Mutating an antibody Fv against CutA

Our target was the bacterial divalent-cation tolerance protein CutA: MRFVVFITVPDEETGVKIARWLVEKKLAACINIIPISKSVYIWKGKVEEHPEFLLVVKTKEKVFDMLKEEVEKIHPYTVPEIIGFEIKKSAEKYANWWDEIIPD

The starting Fv, numbered sequentially along each of its heavy and light chains, was: VH: EVQLVESGGGLVQPGGSLRLSCAASGFTIGDYYMHWVRQAPGKGLEWVARIDPEEGTTRYADSVKGRFTISADTSKNTAYLQMNSLRAEDTAVYYCARTDKSPPPSPHTFDYWGQGTLVTVSS VL: DIQMTQSPSSLSASVGDRVTITCRASQDIPAPTDLLLAWYQQKPGKAPKLLIYWKNRLQSGVPSRFSGSGSGTDFTLTISSLQPEDFATYYCQQRWGDSWTFGQGTKVEIK

The predicted pose of the binder on its target:
Amino acid sequence: MRFVVFITVPDEETGVKIARWLVEKKLAACINIIPISKSVYIWKGKVEEHPEFLLVVKTKEKVFDMLKEEVEKIHPYTVPEIIGFEIKKSAEKYANWWDEIIPD
Amino acid sequence: EVQLVESGGGLVQPGGSLRLSCAASGFTIGDYYMHWVRQAPGKGLEWVARIDPEEGTTRYADSVKGRFTISADTSKNTAYLQMNSLRAEDTAVYYCARTDKSPPPSPHTFDYWGQGTLVTVSS
Amino acid sequence: DIQMTQSPSSLSASVGDRVTITCRASQDIPAPTDLLLAWYQQKPGKAPKLLIYWKNRLQSGVPSRFSGSGSGTDFTLTISSLQPEDFATYYCQQRWGDSWTFGQGTKVEIK
């Protein structure tokens, strides 16, 4: 099952380092790093706003637990955002390349 | 006001046992990881153990595995360290500390520490 | 396992001096371990106090004369103008997975 995983990080440098770590371990086929202009949330009773970065991770469901464990080892947040989404459709050639990097 | 108060230290012979307590106030321990960190006289800091009081999951330093047990009672807002088969090298001041697990963005740091309780293991 | 080695083990300095303490990790891990580094201050007879987290971010209430820097395996704590209240022992601390490893400490004495 092809998965897209969102991981939020505090800055671009951390995002690049985590992305390289995951790709080198073949836990991800490709990762996009996207600036988040503002993350808005409630923390300790107050609304907070901070810029962050989003990792869009192309991977497989079967490696998600290992991917999560590897990210949790090195992520600067104690409870990082690591959420997965099932892919229903993809262009054939891109999906074939994805499957070559991370076999079923 | 956040406070952590350790108690239960004292003099014990090798092979003996002690139970340390860490009473927390000003916060709910279920929202944090609770840790024990020790410091032998004239030496540096050594991490000992961690518990997630909400889930009950534990982690230990290799030097204490099988001898020490960390636990927590959320109804009393207190963490504990049961120390068995004590050795002379366990002589230290034992600190209780916390790590914020509130998402996001909480760092992996010990933001509050207790004042410590002395454990002396001697014949 | 990661071991953290601090230099120097002790130093003497005067009020107003710039003080630099270094911390070296035993392994070069290509992951973002830089943000898993913290610095603590411990005064005699007291518990440690968090100074710096994520390598270079000041904890609330910590004076701006403290700063952190470094990358890879080499990290530095700097006190830009030493004050009498800065007489203490300083520890670096690295986290990796479920391991928290402290340096052996650097004692700062005021002449």
């Amino acid at each position: 099952m092809r998965f897209v995983v969102f991981i939020t990080v505090p800055d671009e440098e951390t995002g690049v380092k985590i992305a390289r770590w995951l790709v080198e371990k073949k836990l991800a086929a490709c990762i996009n790093i996207i600036p988040i202009s503002k993350s808005v949330y409630i923390w300790k009773g107050k609304v907070e706003e901070h810029p962050e970065f989003l990792l869009v991770v192309k991977t497989k469901e079967k490696v998600f637990d290992m991917l999560k464990e590897e990210v949790e080892k090195i992520h600067p947040y104690t409870v990082p955002e690591i959420i997965g989404f099932e892919i229903k459709k993809s262009a054939e050639k891109y999906a074939n390349w994805w499957d070559e990097i991370i076999p079923d | 006001e956040v406070q952590l108060v350790e108690s239960g230290g004292g003099l014990v012979q090798p092979g003996g046992s002690l139970r340390l307590s860490c009473a927390a106030s000003g916060f709910t321990i279920g929202d944090y990881y609770m840790h024990w960190v020790r410091q032998a006289p004239g030496k540096g800091l050594e991490w000992v153990a961690r518990i997630d009081p909400e889930e009950g999951t534990t982690r230990y330093a290799d030097s204490v595995k099988g001898r020490f047990t960390i636990s927590a009672d959320t109804s009393k807002n207190t963490a504990y360290l049961q120390m068995n088969s004590l050795r002379a090298e366990d002589t230290a001041v034992y600190y209780c500390a916390r790590t914020d697990k509130s998402p996001p963005p909480s760092p992996h740091t010990f933001d509050y520490w207790g004042q410590g309780t002395l454990v002396t293991v001697s014949s | 396992d990661i071991q953290m080695t601090q230099s120097p083990s002790s130093l003497s300095a005067s009020v107003g001096d710039r003080v630099t303490i270094t911390c070296r990790a035993s392994q070069d891990i290509p992951a973002p371990t830089d943000l898993l580094l913290a610095w603590y201050q411990q005064k005699p007879g007291k518990a440690p106090k968090l100074l710096i987290y994520w390598k270079n971010r000041l904890q609330s209430g910590v004076p701006s004369r403290f700063s952190g820097s470094g990358s890879g395996t080499d990290f530095t704590l700097t006190i830009s103008s030493l004050q009498p209240e800065d007489f203490a022992t300083y520890y670096c601390q690295q986290r990796w997975g479920d391991s928290w490893t402290f340096g052996q400490g650097t004692k700062v004495e005021i002449k």

Every structure and every effect on binding that follows came from computation, and none from experiment.

1. The first mutant, heavy Asp100Asn/His108Tyr with light Pro32Thr, scored below the starting sequence, which remained the parent sequence. Heavy Asp100 had formed a salt bridge with target Lys44, heavy His108 had hydrogen-bonded to the backbone of target His75 and Tyr77, and light Pro32 had rested on target Lys17 and Ile74. The mutant could not be placed reliably, so the cause stayed open.

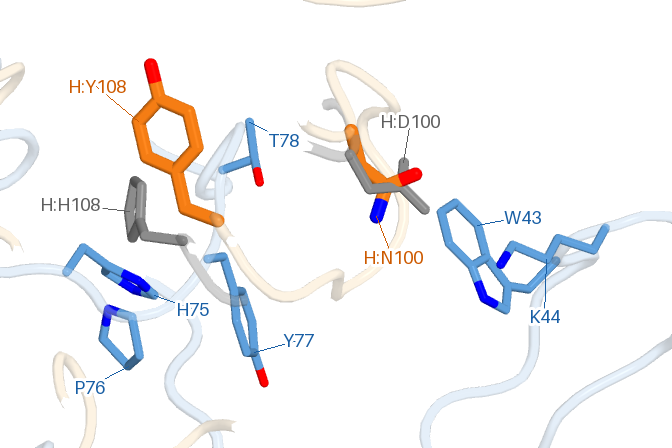
Heavy Asp100Asn/His108Tyr near target Lys44, His75 and Tyr77, with old side chains gray, new ones orange and target residues blue. Here and below, any dashes link polar atoms that lie close in one sampled model; the text goes by what most predictions agree on, which may be fewer bonds.

2. Light Asp34Trp/Gly97Ala scored level with the parent sequence and was not kept. The aspartate had paired with target Lys17 while sitting near the like charge of Glu13; tryptophan only grazed both, perhaps giving up an attraction and a repulsion together. Alanine preserved the backbone hydrogen bond to target Lys73.

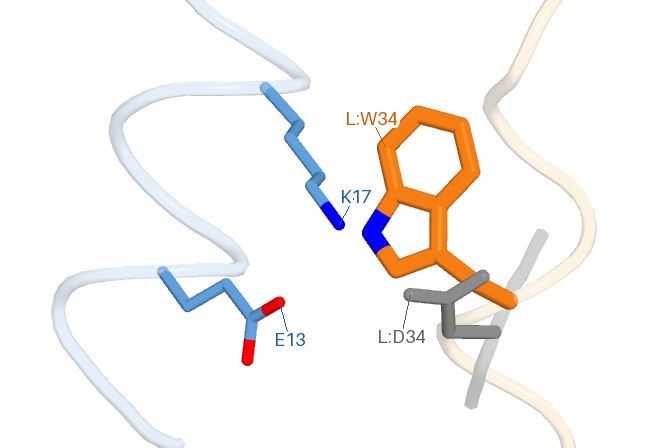
Light Asp34Trp beside target Glu13 and Lys17.

3. Heavy Ser102Tyr with light Pro32Asn was predicted to bind worse. The serine had hardly met the target, whereas the proline had lain against target Lys17 and Ile74. Losing that nonpolar contact may have mattered, but without a trustworthy model of the complex, the bulky tyrosine was also suspect.

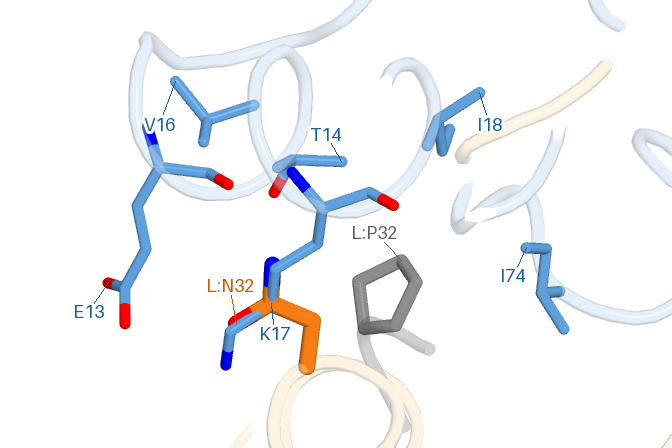
Light Pro32Asn, laid onto the parent sequence's pose, near target Lys17 and Ile74.

4. Light Pro30Asn/Trp96Tyr scored above the parent sequence and replaced it. Asparagine gave up most of the proline's contact with target Trp21, while tyrosine covered target Ile74 as tryptophan had. Elsewhere, light Lys55 gained a salt bridge to target Glu13, and heavy Arg98 came near the like charge of target Lys44. The bridge may have helped, but neither mutation could be credited alone.

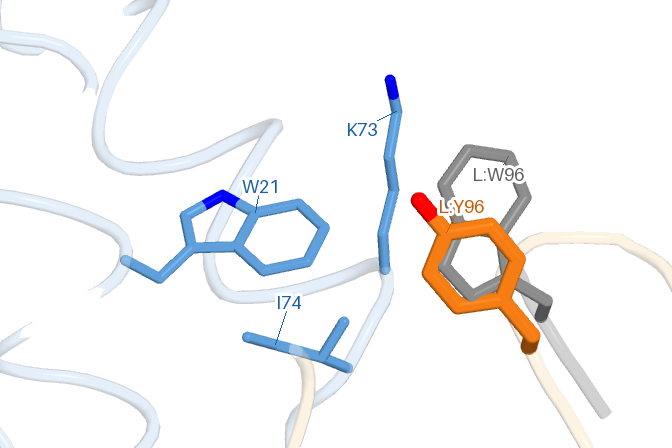
Light Trp96Tyr with target Trp21, Lys73 and Ile74.

5. Heavy Ser106Pro with light Gly97Lys scored far below the parent sequence. Both original residues had made backbone-to-backbone hydrogen bonds, to target Thr78 and Lys73 respectively. Proline lacks an amide hydrogen and lysine needs much more room than glycine, so either might have disturbed these bonds, though no dependable pose emerged.

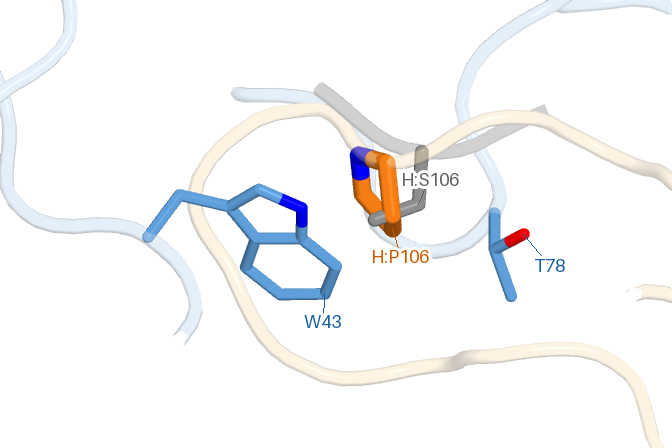
Heavy Ser106Pro beside target Trp43 and Thr78.

6. Heavy Pro105Phe left predicted binding about the same and was set aside. Phenylalanine kept the proline's contacts with target Tyr41 and Tyr77 and also reached Glu52. Meanwhile, heavy Asp100 and Ser102 lost their packing against target Trp43, possibly cancelling any gain.

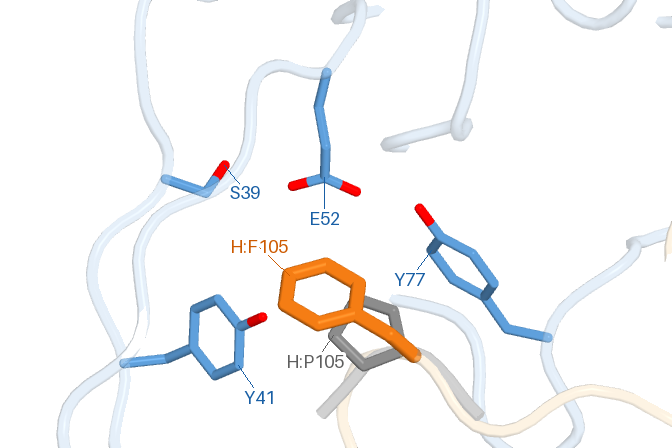
Heavy Pro105Phe among target Tyr41, Glu52 and Tyr77.

7. With heavy Ser106Thr and light Pro32Ile, the score was essentially unchanged, and the parent sequence stood. Threonine kept the backbone bond to target Thr78, added another hydrogen bond to it and leaned on Trp43. Isoleucine lay against target Trp21 and Ile74. Against this, light Ala31 lost its Trp21 contact and light Lys55 its salt bridge.

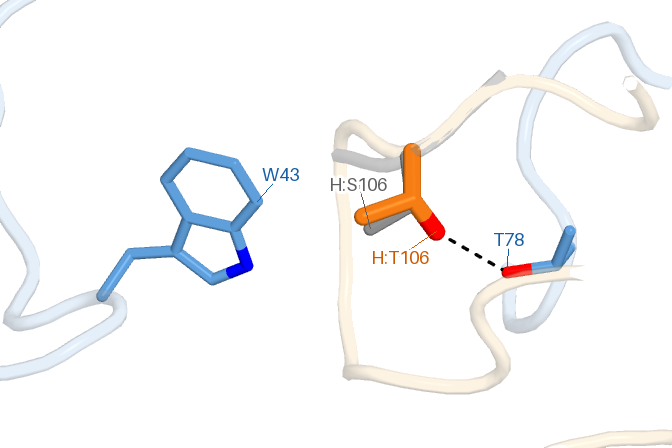
Heavy Ser106Thr beside target Trp43 and Thr78.

8. Heavy Pro105Arg was predicted to bind better and was carried forward. Like proline, arginine lay against target Tyr41 and Tyr77, but it also hydrogen-bonded to both, reached His50 and formed a salt bridge with Glu52. Nearby, heavy Ser106 gained a hydrogen bond to target Trp43. Since phenylalanine had reached Glu52 without benefit, this CDR-H3 position apparently rewarded a long side chain with a positive tip.

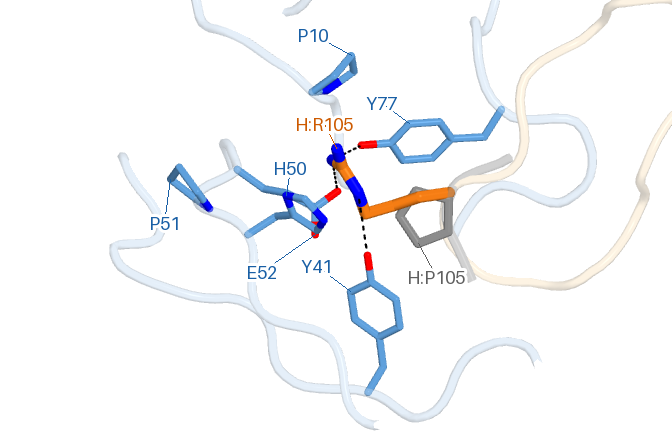
Heavy Pro105Arg among target Tyr41, His50, Glu52 and Tyr77.

9. Light Asn30Thr made no real difference to the score and was not adopted. Both residues merely brushed target Trp21, suggesting that little depended on which small polar side chain sat here.

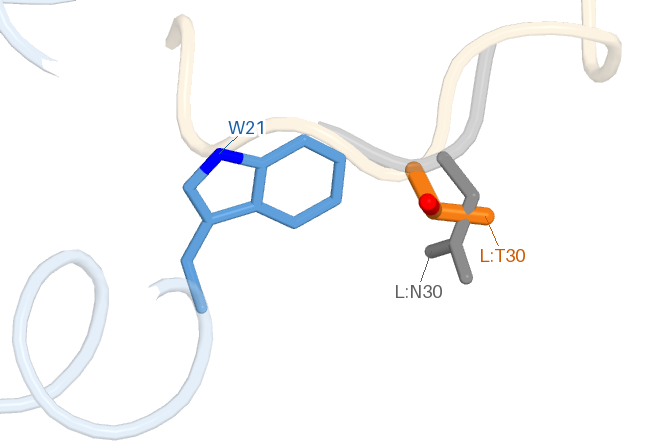
Light Asn30Thr next to target Trp21.

10. Light Gly97Ala, on its own this time, scored on a par with the parent sequence, so glycine stayed. The backbone bond to target Lys73 survived, and alanine added some packing there. There seemed to be room for a methyl group, but no reward for it.

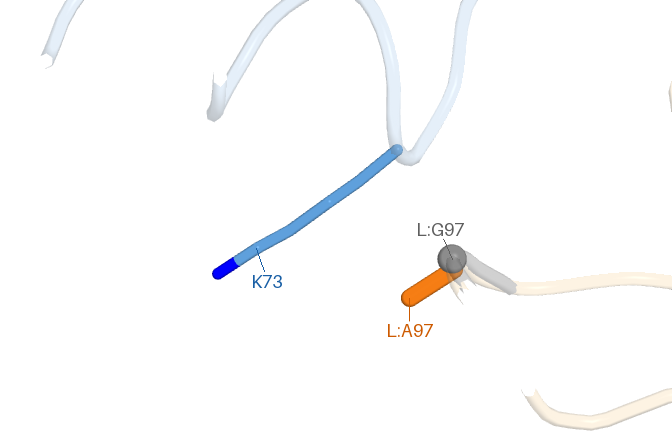
Light Gly97Ala next to target Lys73.

11. Heavy Arg105Gln scored below the parent sequence. Glutamine still touched target Tyr41 and Tyr77 and hydrogen-bonded to Tyr41 and Glu52, but the salt bridge, the His50 contact and the hydrogen bond to Tyr77 were gone. This single mutation suggested that a neutral hydrogen-bonding group could not replace arginine's charge and reach.

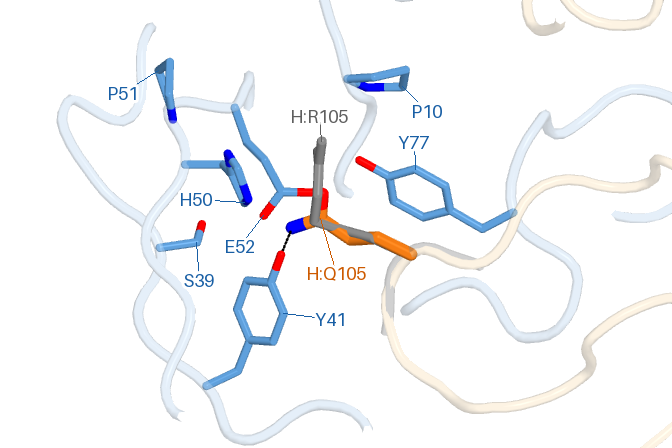
Heavy Arg105Gln among target Tyr41, His50, Glu52 and Tyr77.

12. Heavy Pro104Phe/Ser106Lys with light Tyr96Ser was predicted to bind worse. Phenylalanine added contact with target Trp43, while lysine lost the serine's hydrogen bond to that residue. Light Tyr96 had covered target Lys73 and Ile74, but serine found no lasting partner, and the backbone bond from neighboring light Gly97 disappeared. Removing the ring was a plausible cause, though not an isolated one.

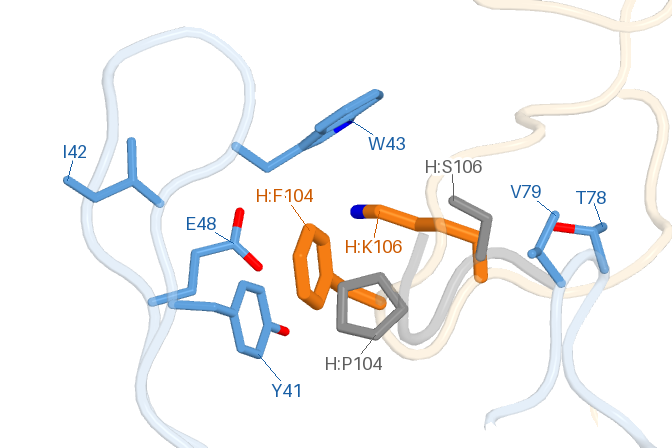
Heavy Pro104Phe/Ser106Lys near target Tyr41, Trp43 and Thr78.

13. For heavy Pro103Gly, predicted binding held steady, and the parent sequence was retained. Glycine lost most of the packing against target Val79, and the hydrogen bond to target Trp43 passed from heavy Ser106 to heavy Ser102. The Val79 contact therefore looked dispensable.

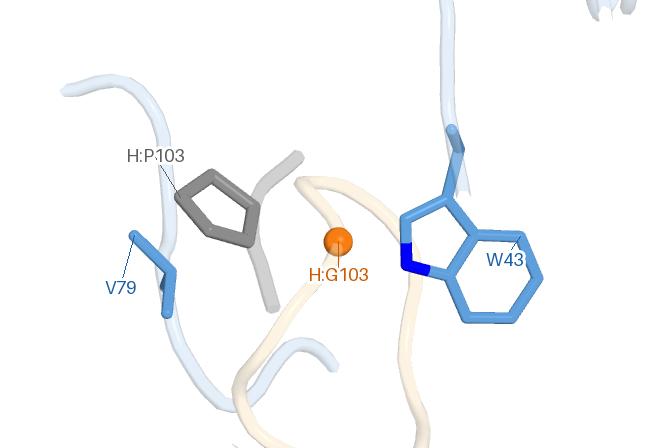
Heavy Pro103Gly near target Trp43 and Val79.

14. Heavy Lys101His with light Asn30Met/Tyr96Glu was predicted to bind far worse. No credible complex was obtained. Of the three original residues, only light Tyr96 had made substantial contact, with target Lys73 and Ile74, so the likeliest explanation was a carboxylate replacing a ring beside the nonpolar isoleucine.

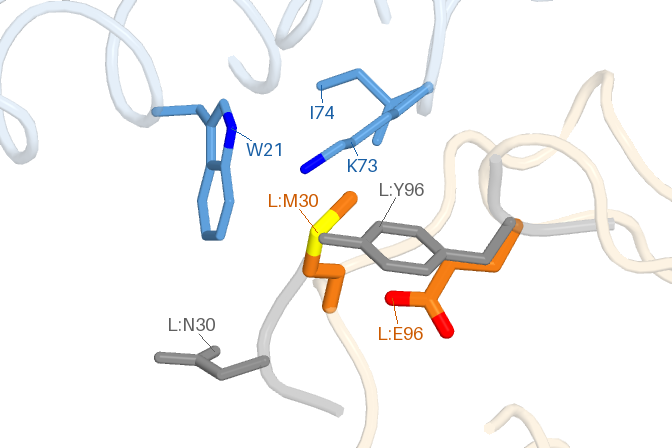
Light Asn30Met/Tyr96Glu with target Trp21, Lys73 and Ile74.

15. Heavy Ser102Gly with light Pro32Gln scored below the parent sequence. Heavy position 102 was peripheral before and after. Light Pro32 had nestled against target Lys17, Trp21 and Ile74, whereas glutamine only skimmed that patch, and hydrogen bonds from heavy Ser106 and light Trp54 were lost too. Polar replacements for this proline had now featured in three poorer mutants while isoleucine was tolerated, hinting at a nonpolar preference, although none was tested alone.

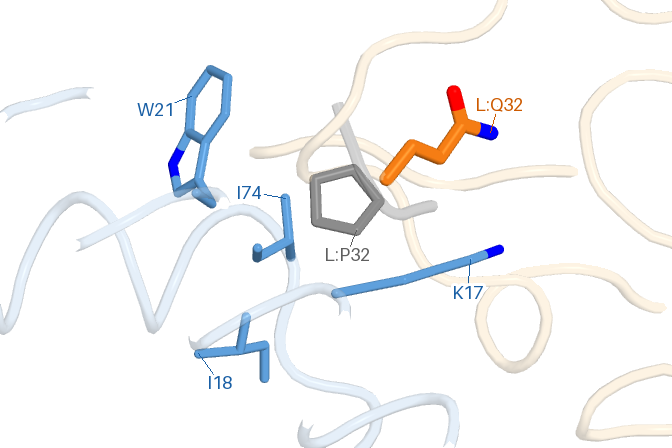
Light Pro32Gln near target Lys17, Trp21 and Ile74.

16. Heavy Thr99Val with light Leu35Ile/Leu36Asn scored above the parent sequence and took its place. Valine, like threonine, scarcely reached target Thr78. Isoleucine held on to target Thr14 and Pro76, while the contact with Pro10 passed to light Trp54. Asparagine exchanged leucine's packing on target Ile74 for a hydrogen bond to its backbone. That bond was an appealing explanation, but the three mutations were never separated.

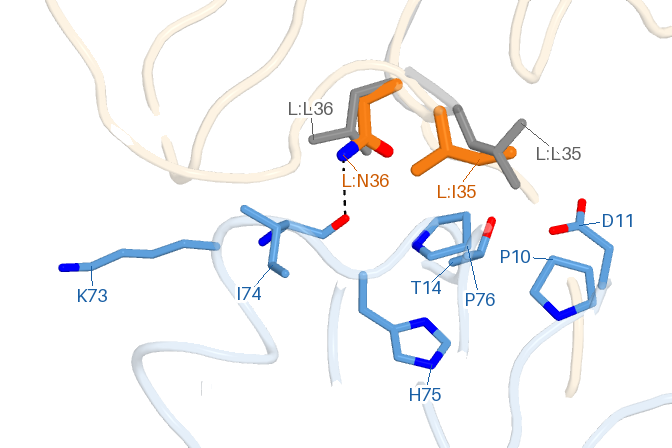
Light Leu35Ile/Leu36Asn near target Pro10, Thr14, Ile74 and Pro76.

17. Light Tyr96Gln/Gly97Tyr scored far below the parent sequence. Glutamine lost the packing against target Lys73 and Ile74. The new tyrosine touched both and kept the backbone bond, so the contacts did not readily explain so large a drop. Perhaps a ring at light position 97 could not stand in for one at 96.

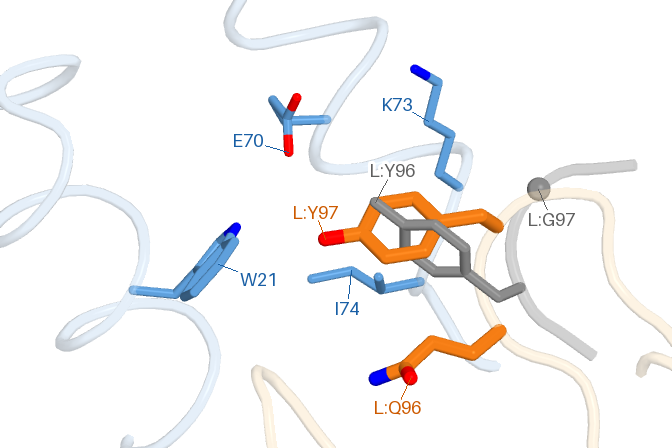
Light Tyr96Gln/Gly97Tyr with target Lys73 and Ile74.

The best design was thus mutant 16, carrying heavy Thr99Val/Pro105Arg and light Pro30Asn/Leu35Ile/Leu36Asn/Trp96Tyr. It scored far above the start, with a confidently modelled interface, and its sequence was: VH: EVQLVESGGGLVQPGGSLRLSCAASGFTIGDYYMHWVRQAPGKGLEWVARIDPEEGTTRYADSVKGRFTISADTSKNTAYLQMNSLRAEDTAVYYCARVDKSPPRSPHTFDYWGQGTLVTVSS VL: DIQMTQSPSSLSASVGDRVTITCRASQDINAPTDINLAWYQQKPGKAPKLLIYWKNRLQSGVPSRFSGSGSGTDFTLTISSLQPEDFATYYCQQRYGDSWTFGQGTKVEIK

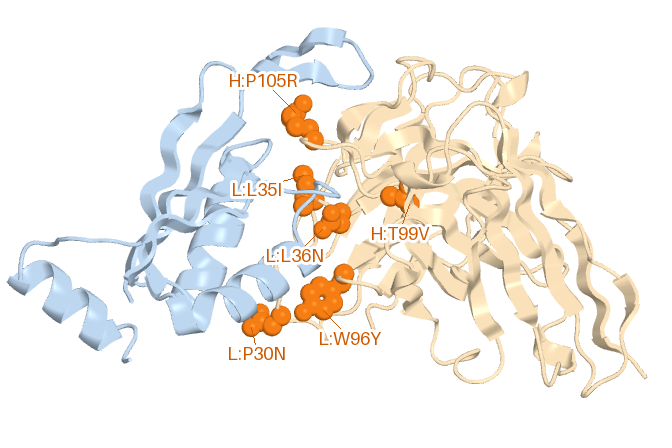
The final complex, with the target pale blue, the binder pale orange and side chains that differ from the start as orange spheres.

So what did the predictions favor against CutA? In the heavy chain, the clearest preference was arginine at 105, lying along target Tyr41 and Tyr77 and pairing with Glu52. Around it, heavy Asp100 paired with target Lys44, while heavy Ser106 and His108 hydrogen-bonded to the target backbone between His75 and Thr78.

In the light chain, the evidence came mostly from combined mutations. It favored surrounding target Ile74 with an aromatic ring at light 96, a nonpolar residue at 32 and possibly a hydrogen-bonding asparagine at 36. Glycine or alanine at light 97 suited the backbone bond to target Lys73, and light Trp54, never mutated, covered target Pro76 and Tyr77.

The predictions argued against glutamine at heavy 105 and, less certainly, against polar residues at light 32, losing the ring at light 96, bulk at light 97, and proline or lysine at heavy 106. Extra packing alone, as with alanine at light 97, brought no predicted gain in binding.